The target was an L-asparaginase from Flavobacteriaceae: MITILTTGGTIEGLEYDKIDKAPEKAPISIEDHLSRIDIAPEYDIKEVFSKDSRFVNRRDRDLLLREIEFAENDKIIITHGTLTMVETALFLGKLNLDKTIVLTGAFVLGTDPKTDAFENLSFALTKVSSVEKGVYIAMHQTLFPWNNVQKNMQENRFENIKK

The starting binder was a 123-residue nanobody: EVQLLESGGGEVQPGGSLRLSCAASGFTISSYLTSWYRQAPGKQREWVSTISALGFTEYAESVKGRFTISRDNAKNTLYLQMSSLRAEDTAVYYCARVRRGGSIPYSGSADVWGQGTLVTVKP

In silico complex, binder last:
């Protein structure tokens, strides 16, 4: 059993510059992505907030932390925008929570047929059930521990800090 | 041996206040979600409040703004400060440890219970 906490981002098809001006939407829910997975684990899902991750602040991270602690399950997936995903992972990782927490997102808009959202989410679901307790980012078919990850802004990818 | 022992119940007038205590032994209270429940005569046990390991709190709507859950980690003790008490708050109050993987309002998630302490609010 897995708890999925959603916070917005391109994985949901949200375009940030347009979302602020025109809340017209054709978003895709995380549940829609999950329906395309042949063998999905049992999950529950809750929206914590819906923001461009550039604007995620300490209060938002405290709300996320509250939901993590009150979640029924010890296996948590967080869908999050990529720009500040590392900051959120660091915030959670320093707390040494007794949970397995995997953050993921997408670089290509979730509503785009070429989105990476499906692959990233599918990978996160696989890994959250198989790794030891801790905080991770799952992107690019790679699982990064919270304390060994950075976003390469020029290449628009996540990578290890060490080695 | 894991135990929870409540105290502080009694009789009080409407609008009054009481503070309940729950001493925990055999486990560290700050490592679990810990809760207060209550059971009025002839009713099913209902959730009142929970405090998380990191100190986040949640309350049943019926007590929000009137009750405060807290704990003292050094004394390994859970508290419920009750104020603005009403006749409908009359019940036996139980402290409970929530089992990991449990849900706080409606799942029967508690794996350890105290014996309970009676609170009576007279009309």
């Amino acid at each position: 059993m897995i708890t999925i906490l959603t916070t917005g981002g391109t994985i949901e098809g949200l375009e940030y510059d347009k979302i602020d001006k025109a809340p017209e939407k054709a978003p895709i829910s995380i549940e829609d992505h999950l329906s395309r997975i042949d063998i999905a684990p049992e999950y529950d899902i809750k929206e914590v907030f819906s923001k461009d991750s550039r604007f995620v602040n300490r209060r938002d991270r405290d709300l996320l932390l509250r939901e993590i602690e009150f979640a029924e399950n010890d296996k948590i997936i967080i869908t999050h925008g990529t720009l500040t995903m590392v900051e959120t992972a660091l915030f959670l990782g320093k707390l040494n929570l007794d949970k397995t927490i995997v953050l993921t997102g997408a670089f290509v808009l979730g509503t785009d047929p070429k989105t990476d959202a499906f692959e990233n989410l599918s990978f996160a679901l696989t890994k959250v059930s198989s790794v030891e307790k801790g905080v991770y980012i799952a992107m690019h078919q790679t699982l990064f521990p919270w304390n060994n990850v950075q976003k390469n802004m020029q290449e628009n990818r996540f990578e290890n800090i060490k080695k | 041996e894991v135990q929870l022992l409540e105290s502080g119940g009694g009789e009080v007038q409407p609008g009054g206040s009481l503070r309940l205590s729950c001493a925990a032994s055999g486990f560290t209270i700050s490592s679990y979600l810990t809760s207060w429940y209550r059971q009025a005569p002839g009713k099913q046990r209902e959730w009142v409040s929970t405090i998380s390991a990191l100190g986040f709190t949640e309350y049943a709507e019926s007590v929000k703004g009137r009750f405060t859950i807290s704990r003292d980690n050094a004394k390994n003790t859970l508290y419920l400060q009750m104020s603005s008490l009403r006749a409908e708050d009359t019940a036996v109050y139980y402290c409970a440890r929530v089992r990991r993987g449990g849900s706080i309002p409606y799942s029967g998630s508690a794996d350890v219970w105290g014996q309970g302490t009676l609170v009576t609010v007279k009309p």

Numbering is sequential along each chain, without an antibody scheme. All structures and outcomes here are computed predictions, unverified by experiment.

The site centred on a helical face of the target bearing Leu65, Arg66, Glu69 and Phe70, flanked by Ala71, Glu72, Asp98 and Lys99. The binder's CDR2 covered this face, Leu33 of CDR1 met Phe70, and CDR3 reached Phe70, Glu72 and Asp98.

## Variant 1: positions 56 and 103

Relative to the starting baseline, phenylalanine 56 to methionine with serine 103 to glutamate greatly weakened the predicted association. No reliable pose emerged. The binder gave up a ring that had rested against target Leu65, Arg66 and Phe70, and gained an acid where serine had met target Glu72. Either could have been responsible.

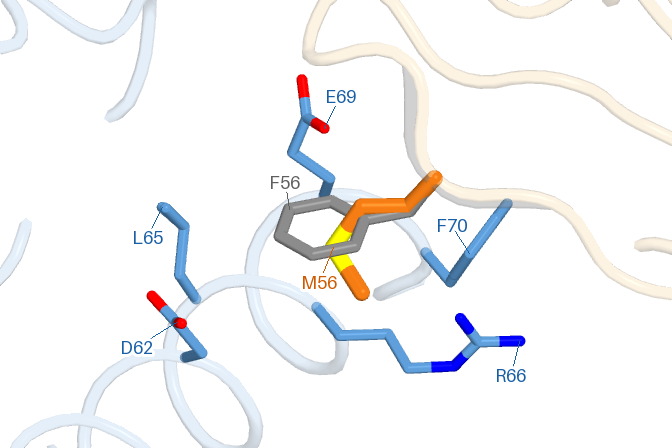
Phenylalanine 56 (gray) to methionine (orange), overlaid on the earlier pose, with target Leu65, Arg66 and Phe70 (blue). In every panel, a dashed line is a polar contact in that particular model; the text goes by what most predictions agree on, which may be fewer bonds.

## Variant 2: positions 100 and 107

In the modelled complex, arginine 100 to lysine with serine 107 to alanine was roughly affinity-neutral, and the baseline stayed. Binder Arg100 had formed a salt bridge with target Asp98, which lysine only grazed, suggesting that the bridge contributed little. Position 107 made no lasting contact either way.

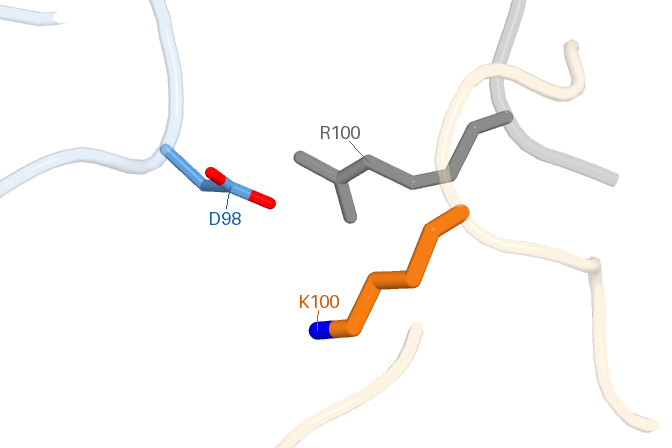
Arginine 100 to lysine, with target Asp98.

## Variant 3: position 52

Per the model, serine 52 to threonine probably lowered affinity sharply. Binder Ser52 had hydrogen-bonded to target Glu69 and nestled against Phe70, whereas the variant could not be placed with confidence. Threonine keeps the hydroxyl, so its extra methyl group may have crowded the site.

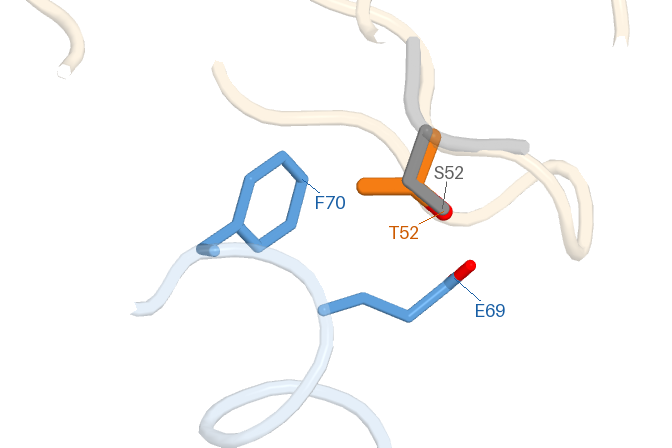
Serine 52 to threonine, overlaid on the earlier pose, with target Glu69 and Phe70.

## Variant 4: positions 58 and 102

Glutamate 58 to phenylalanine with glycine 102 to tyrosine gave a large loss in predicted affinity. Binder Glu58 had paired with target Arg66 and touched Phe70, while binder Gly102 had skimmed target Ala71 and Glu72. Either ring might have been too bulky, but there was no dependable pose to examine.

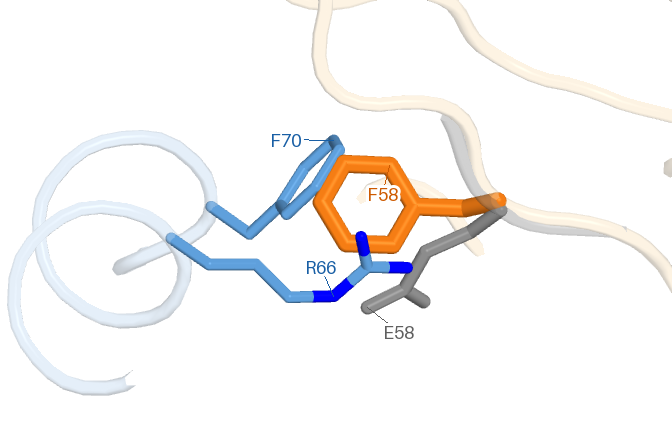
Glutamate 58 to phenylalanine, overlaid on the earlier pose, with target Arg66 and Phe70.

## Variant 5: position 103

Serine 103 to glycine greatly strengthened the predicted association, and this variant became the baseline. Serine had leaned on target Glu72, while glycine only brushed Phe70, Ala71 and Glu72. Its neighbours, however, gained hydrogen bonds: from the binder's Gly101 backbone to target Lys99, and between the backbones of binder Ile104 and target Phe70. Removing the side chain apparently let CDR3 settle closer.

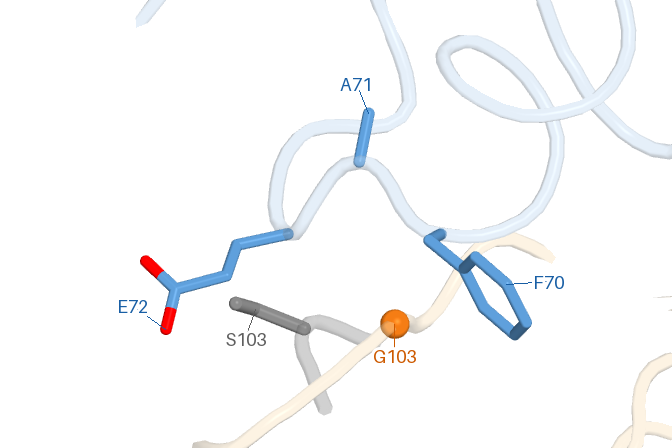
Serine 103 to glycine, the old binder overlaid on the new pose, with target Phe70, Ala71 and Glu72.

## Variant 6: positions 52 and 53

Serine 52 to threonine with alanine 53 to arginine was affinity-reducing in the model. Binder Thr52 kept serine's contacts this time. Binder Arg53 exchanged a backbone hydrogen bond to target Glu69 for a bond to the Asn96 backbone and a salt bridge with Asp98. The contacts did not explain the loss, though threonine's earlier result made it the likelier cause.

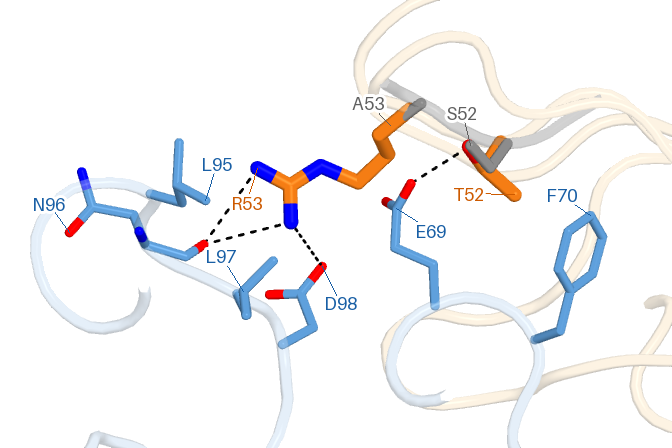
Serine 52 to threonine and alanine 53 to arginine, with target Glu69, Phe70, Asn96 and Asp98.

## Variant 7: positions 58 and 110

According to the model, glutamate 58 to lysine with alanine 110 to isoleucine probably boosted affinity, and both were carried forward. Binder Lys58 still touched target Phe70 but lacked the salt bridge to Arg66, and position 110 had no steady contact before or after. The contacts did not account for the gain, and neither change was tested alone.

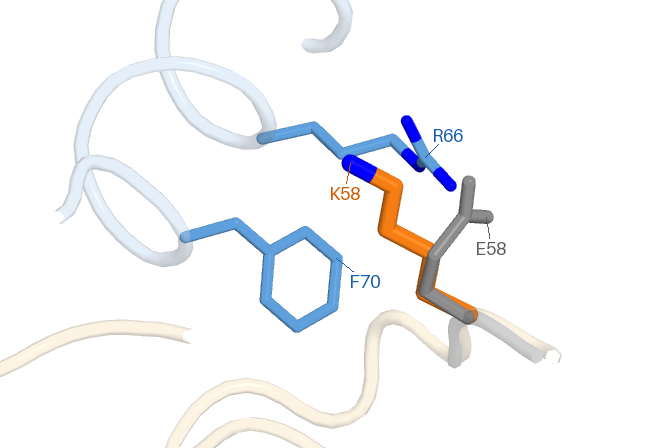
Glutamate 58 to lysine, with target Arg66 and Phe70.

## Variant 8: positions 32 and 54

Tyrosine 32 to arginine with leucine 54 to phenylalanine brought a gain in predicted affinity, and both joined the baseline. Binder Phe54 kept leucine's contacts with target Leu65 and Glu69 and also reached Leu95. Wider hydrophobic coverage was a plausible reason, although position 32, without a persistent contact in either form, could have contributed indirectly.

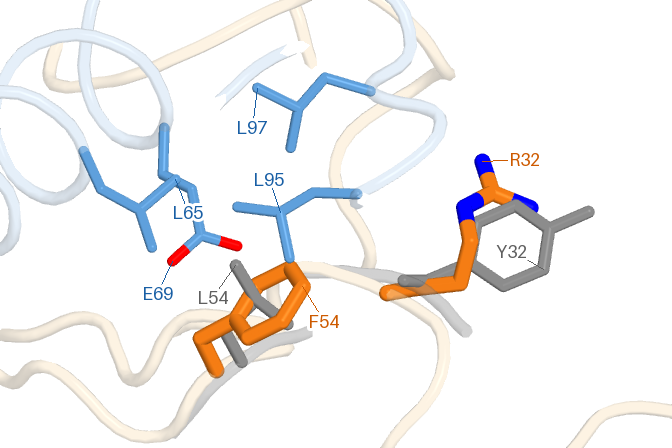
Leucine 54 to phenylalanine and tyrosine 32 to arginine, with target Leu65, Glu69 and Leu95.

## Variant 9: positions 33 and 53

Relative to the baseline, leucine 33 to valine with alanine 53 to arginine hardly altered the predicted association, and neither was kept. The binder's shorter Val33 lost target Phe70 and only grazed Glu69, while binder Arg53 added a hydrogen bond to the target's Asn96 backbone. The effects may have cancelled, or both been small.

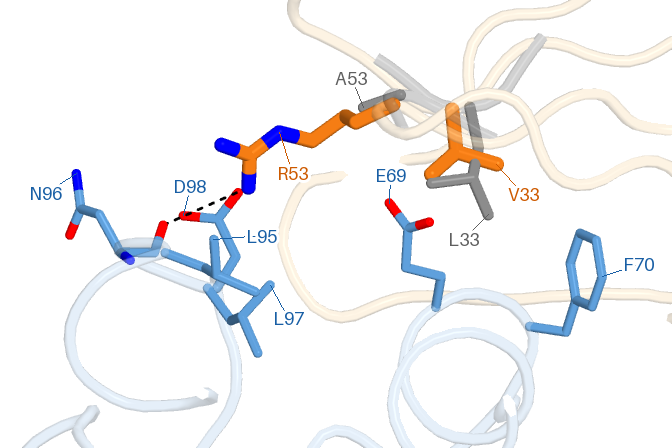
Alanine 53 to arginine and leucine 33 to valine, with target Glu69, Phe70 and Asn96.

## Variant 10: position 52

Serine 52 to asparagine was a strongly affinity-reducing change in the model. No convincing pose remained. An amide can hydrogen-bond too, but it probably needed more room than serine had occupied against target Glu69 and Phe70.

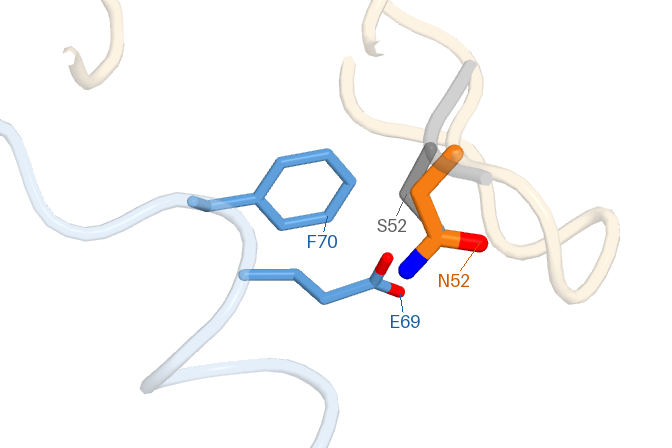
Serine 52 to asparagine, overlaid on the earlier pose, with target Glu69 and Phe70.

## Variant 11: positions 50 and 52

Per the model, threonine 50 to serine with serine 52 to arginine probably lowered affinity severely. Both original binder residues had touched target Phe70, and the variant's placement was uncertain. Arginine's bulk was the likelier problem, though losing threonine's methyl group may have added to it.

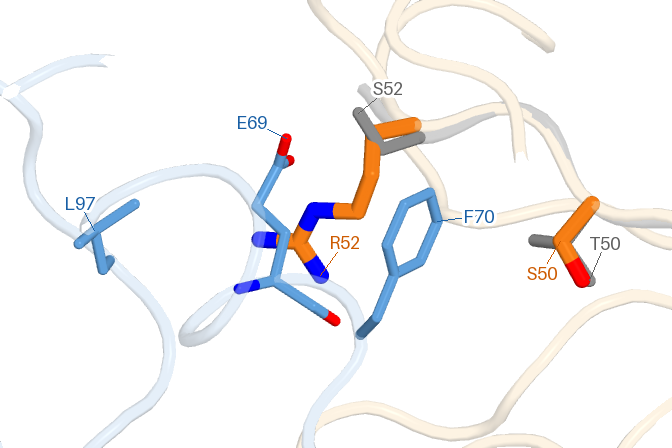
Serine 52 to arginine and threonine 50 to serine, overlaid on the earlier pose, with target Glu69 and Phe70.

## Variant 12: positions 52 and 102

Serine 52 to threonine with glycine 102 to lysine produced a loss in computed affinity. Binder Thr52 retained serine's contacts, but Lys102 lacked glycine's backbone hydrogen bond to target Lys99. Elsewhere, binder Leu33 left target Phe70, binder Tyr106 lost its backbone bond to target Glu72, and binder Lys58 approached the like-charged target Arg66. Either change might have shifted the fit.

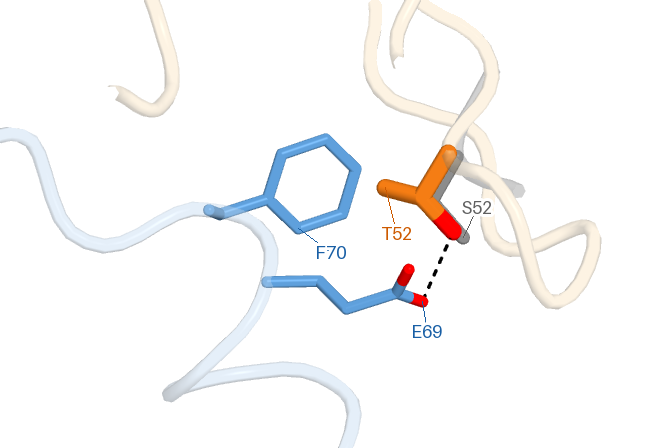
Serine 52 to threonine, with target Glu69 and Phe70.

## Variant 13: positions 57 and 100

Threonine 57 to isoleucine with arginine 100 to histidine left the predicted association about the same, and the baseline stood. Binder residue 57 bonded to target Arg66 through its backbone, which isoleucine did too. Binder His100 replaced the salt bridge to target Asp98 with a hydrogen bond, again suggesting that the bridge was dispensable.

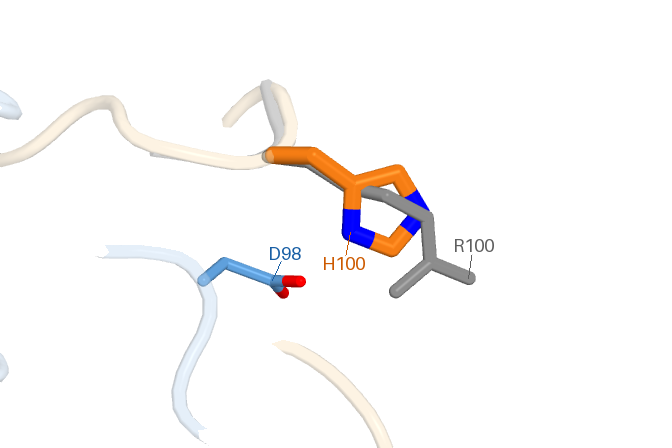
Arginine 100 to histidine, with target Asp98.

## Variant 14: position 103

In the modelled complex, glycine 103 to threonine was strongly affinity-reducing. Binder Thr103 rested on target Glu72, as serine once had, and lost glycine's backbone bond to Ala71. The backbone hydrogen bonds from binder Gly101 and Gly102 to target Lys99, and from binder Ile104 to target Phe70, also vanished. A side chain here seemed to prop the loop away.

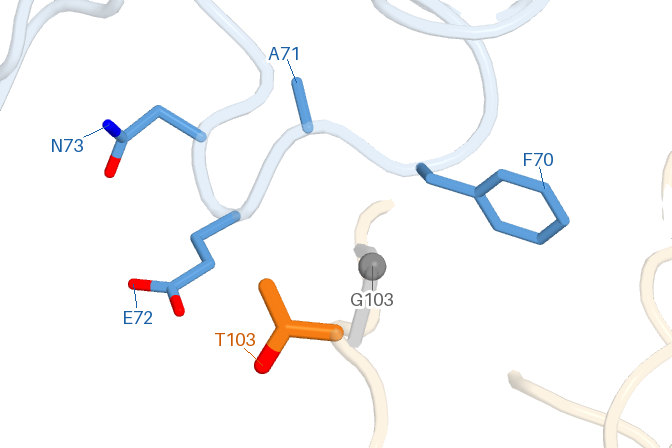
Glycine 103 to threonine, with target Phe70, Ala71 and Glu72.

## Variant 15: position 53

By the model's estimate, alanine 53 to valine probably did not alter affinity, and it was not kept. Both residues bonded to target Glu69 through the backbone, which may explain why the side chain mattered little.

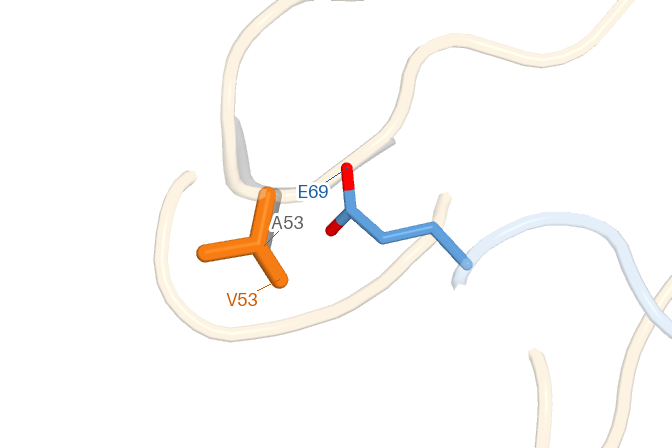
Alanine 53 to valine, with target Glu69.

## Variant 16: positions 52 and 105

Serine 52 to lysine with proline 105 to histidine gave a large drop in predicted affinity. There was no trustworthy pose. Lysine's charge might have suited target Glu69, but its length probably did not. Replacing binder Pro105, which had lain against target Glu72, could also have loosened CDR3.

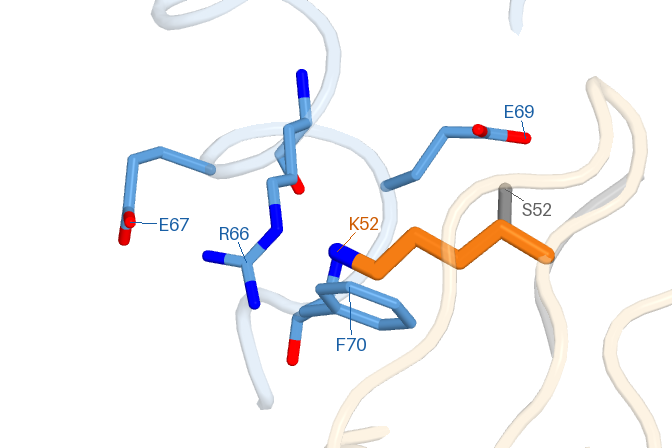
Serine 52 to lysine, overlaid on the earlier pose, with target Arg66, Glu69 and Phe70.

## Variant 17: positions 52 and 106

Against the baseline, serine 52 to arginine with tyrosine 106 to threonine greatly weakened the predicted association. The variant could not be positioned reliably. Binder Tyr106 had touched target Glu72 and bonded to it through the backbone, so its replacement may have compounded the likely crowding at position 52.

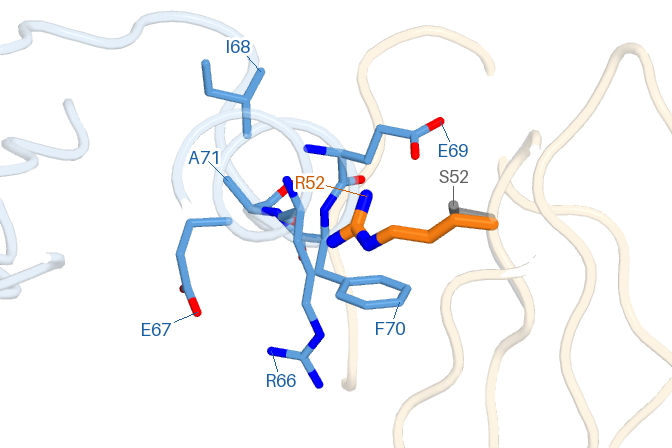
Serine 52 to arginine, overlaid on the earlier pose, with target Arg66, Glu69 and Phe70.

## The resulting design

Variant 8 was best overall, with a confidently modelled interface and far stronger predicted binding than the start. It carried tyrosine 32 to arginine, leucine 54 to phenylalanine, glutamate 58 to lysine, serine 103 to glycine and alanine 110 to isoleucine.

Its sequence was: EVQLLESGGGEVQPGGSLRLSCAASGFTISSRLTSWYRQAPGKQREWVSTISAFGFTKYAESVKGRFTISRDNAKNTLYLQMSSLRAEDTAVYYCARVRRGGGIPYSGSIDVWGQGTLVTVKP

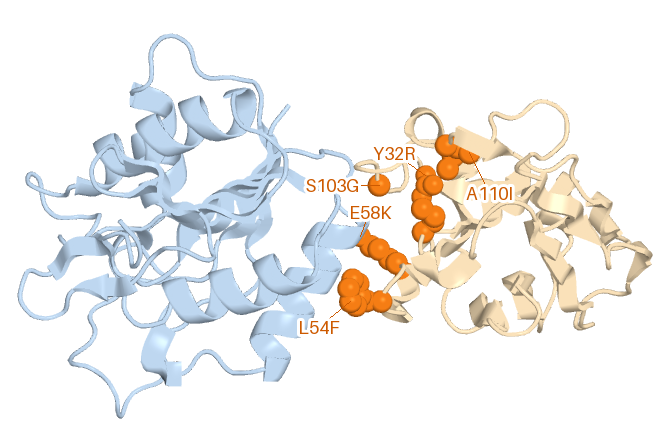
The final complex, with the target pale blue, the binder pale orange and the changed side chains as orange spheres.

## What this target wanted

The predictions most clearly favored two small binder residues: Ser52, hydrogen-bonded to target Glu69, and Gly103, which apparently let the CDR3 backbone engage target Phe70, Ala71 and Lys99. The favored design also surrounded target Phe70 with binder Leu33, Thr50, Phe56, Lys58 and Ile104, and laid the aromatic Phe54 against target Leu65 and Leu95, though none of these was tested alone.

Binder positions 53, 57 and 100 appeared tolerant, and salt bridges to target Arg66 and Asp98 seemed optional. The predictions argued tentatively against bulk at binder position 102, and firmly against a side chain at 103 or anything larger than serine at 52.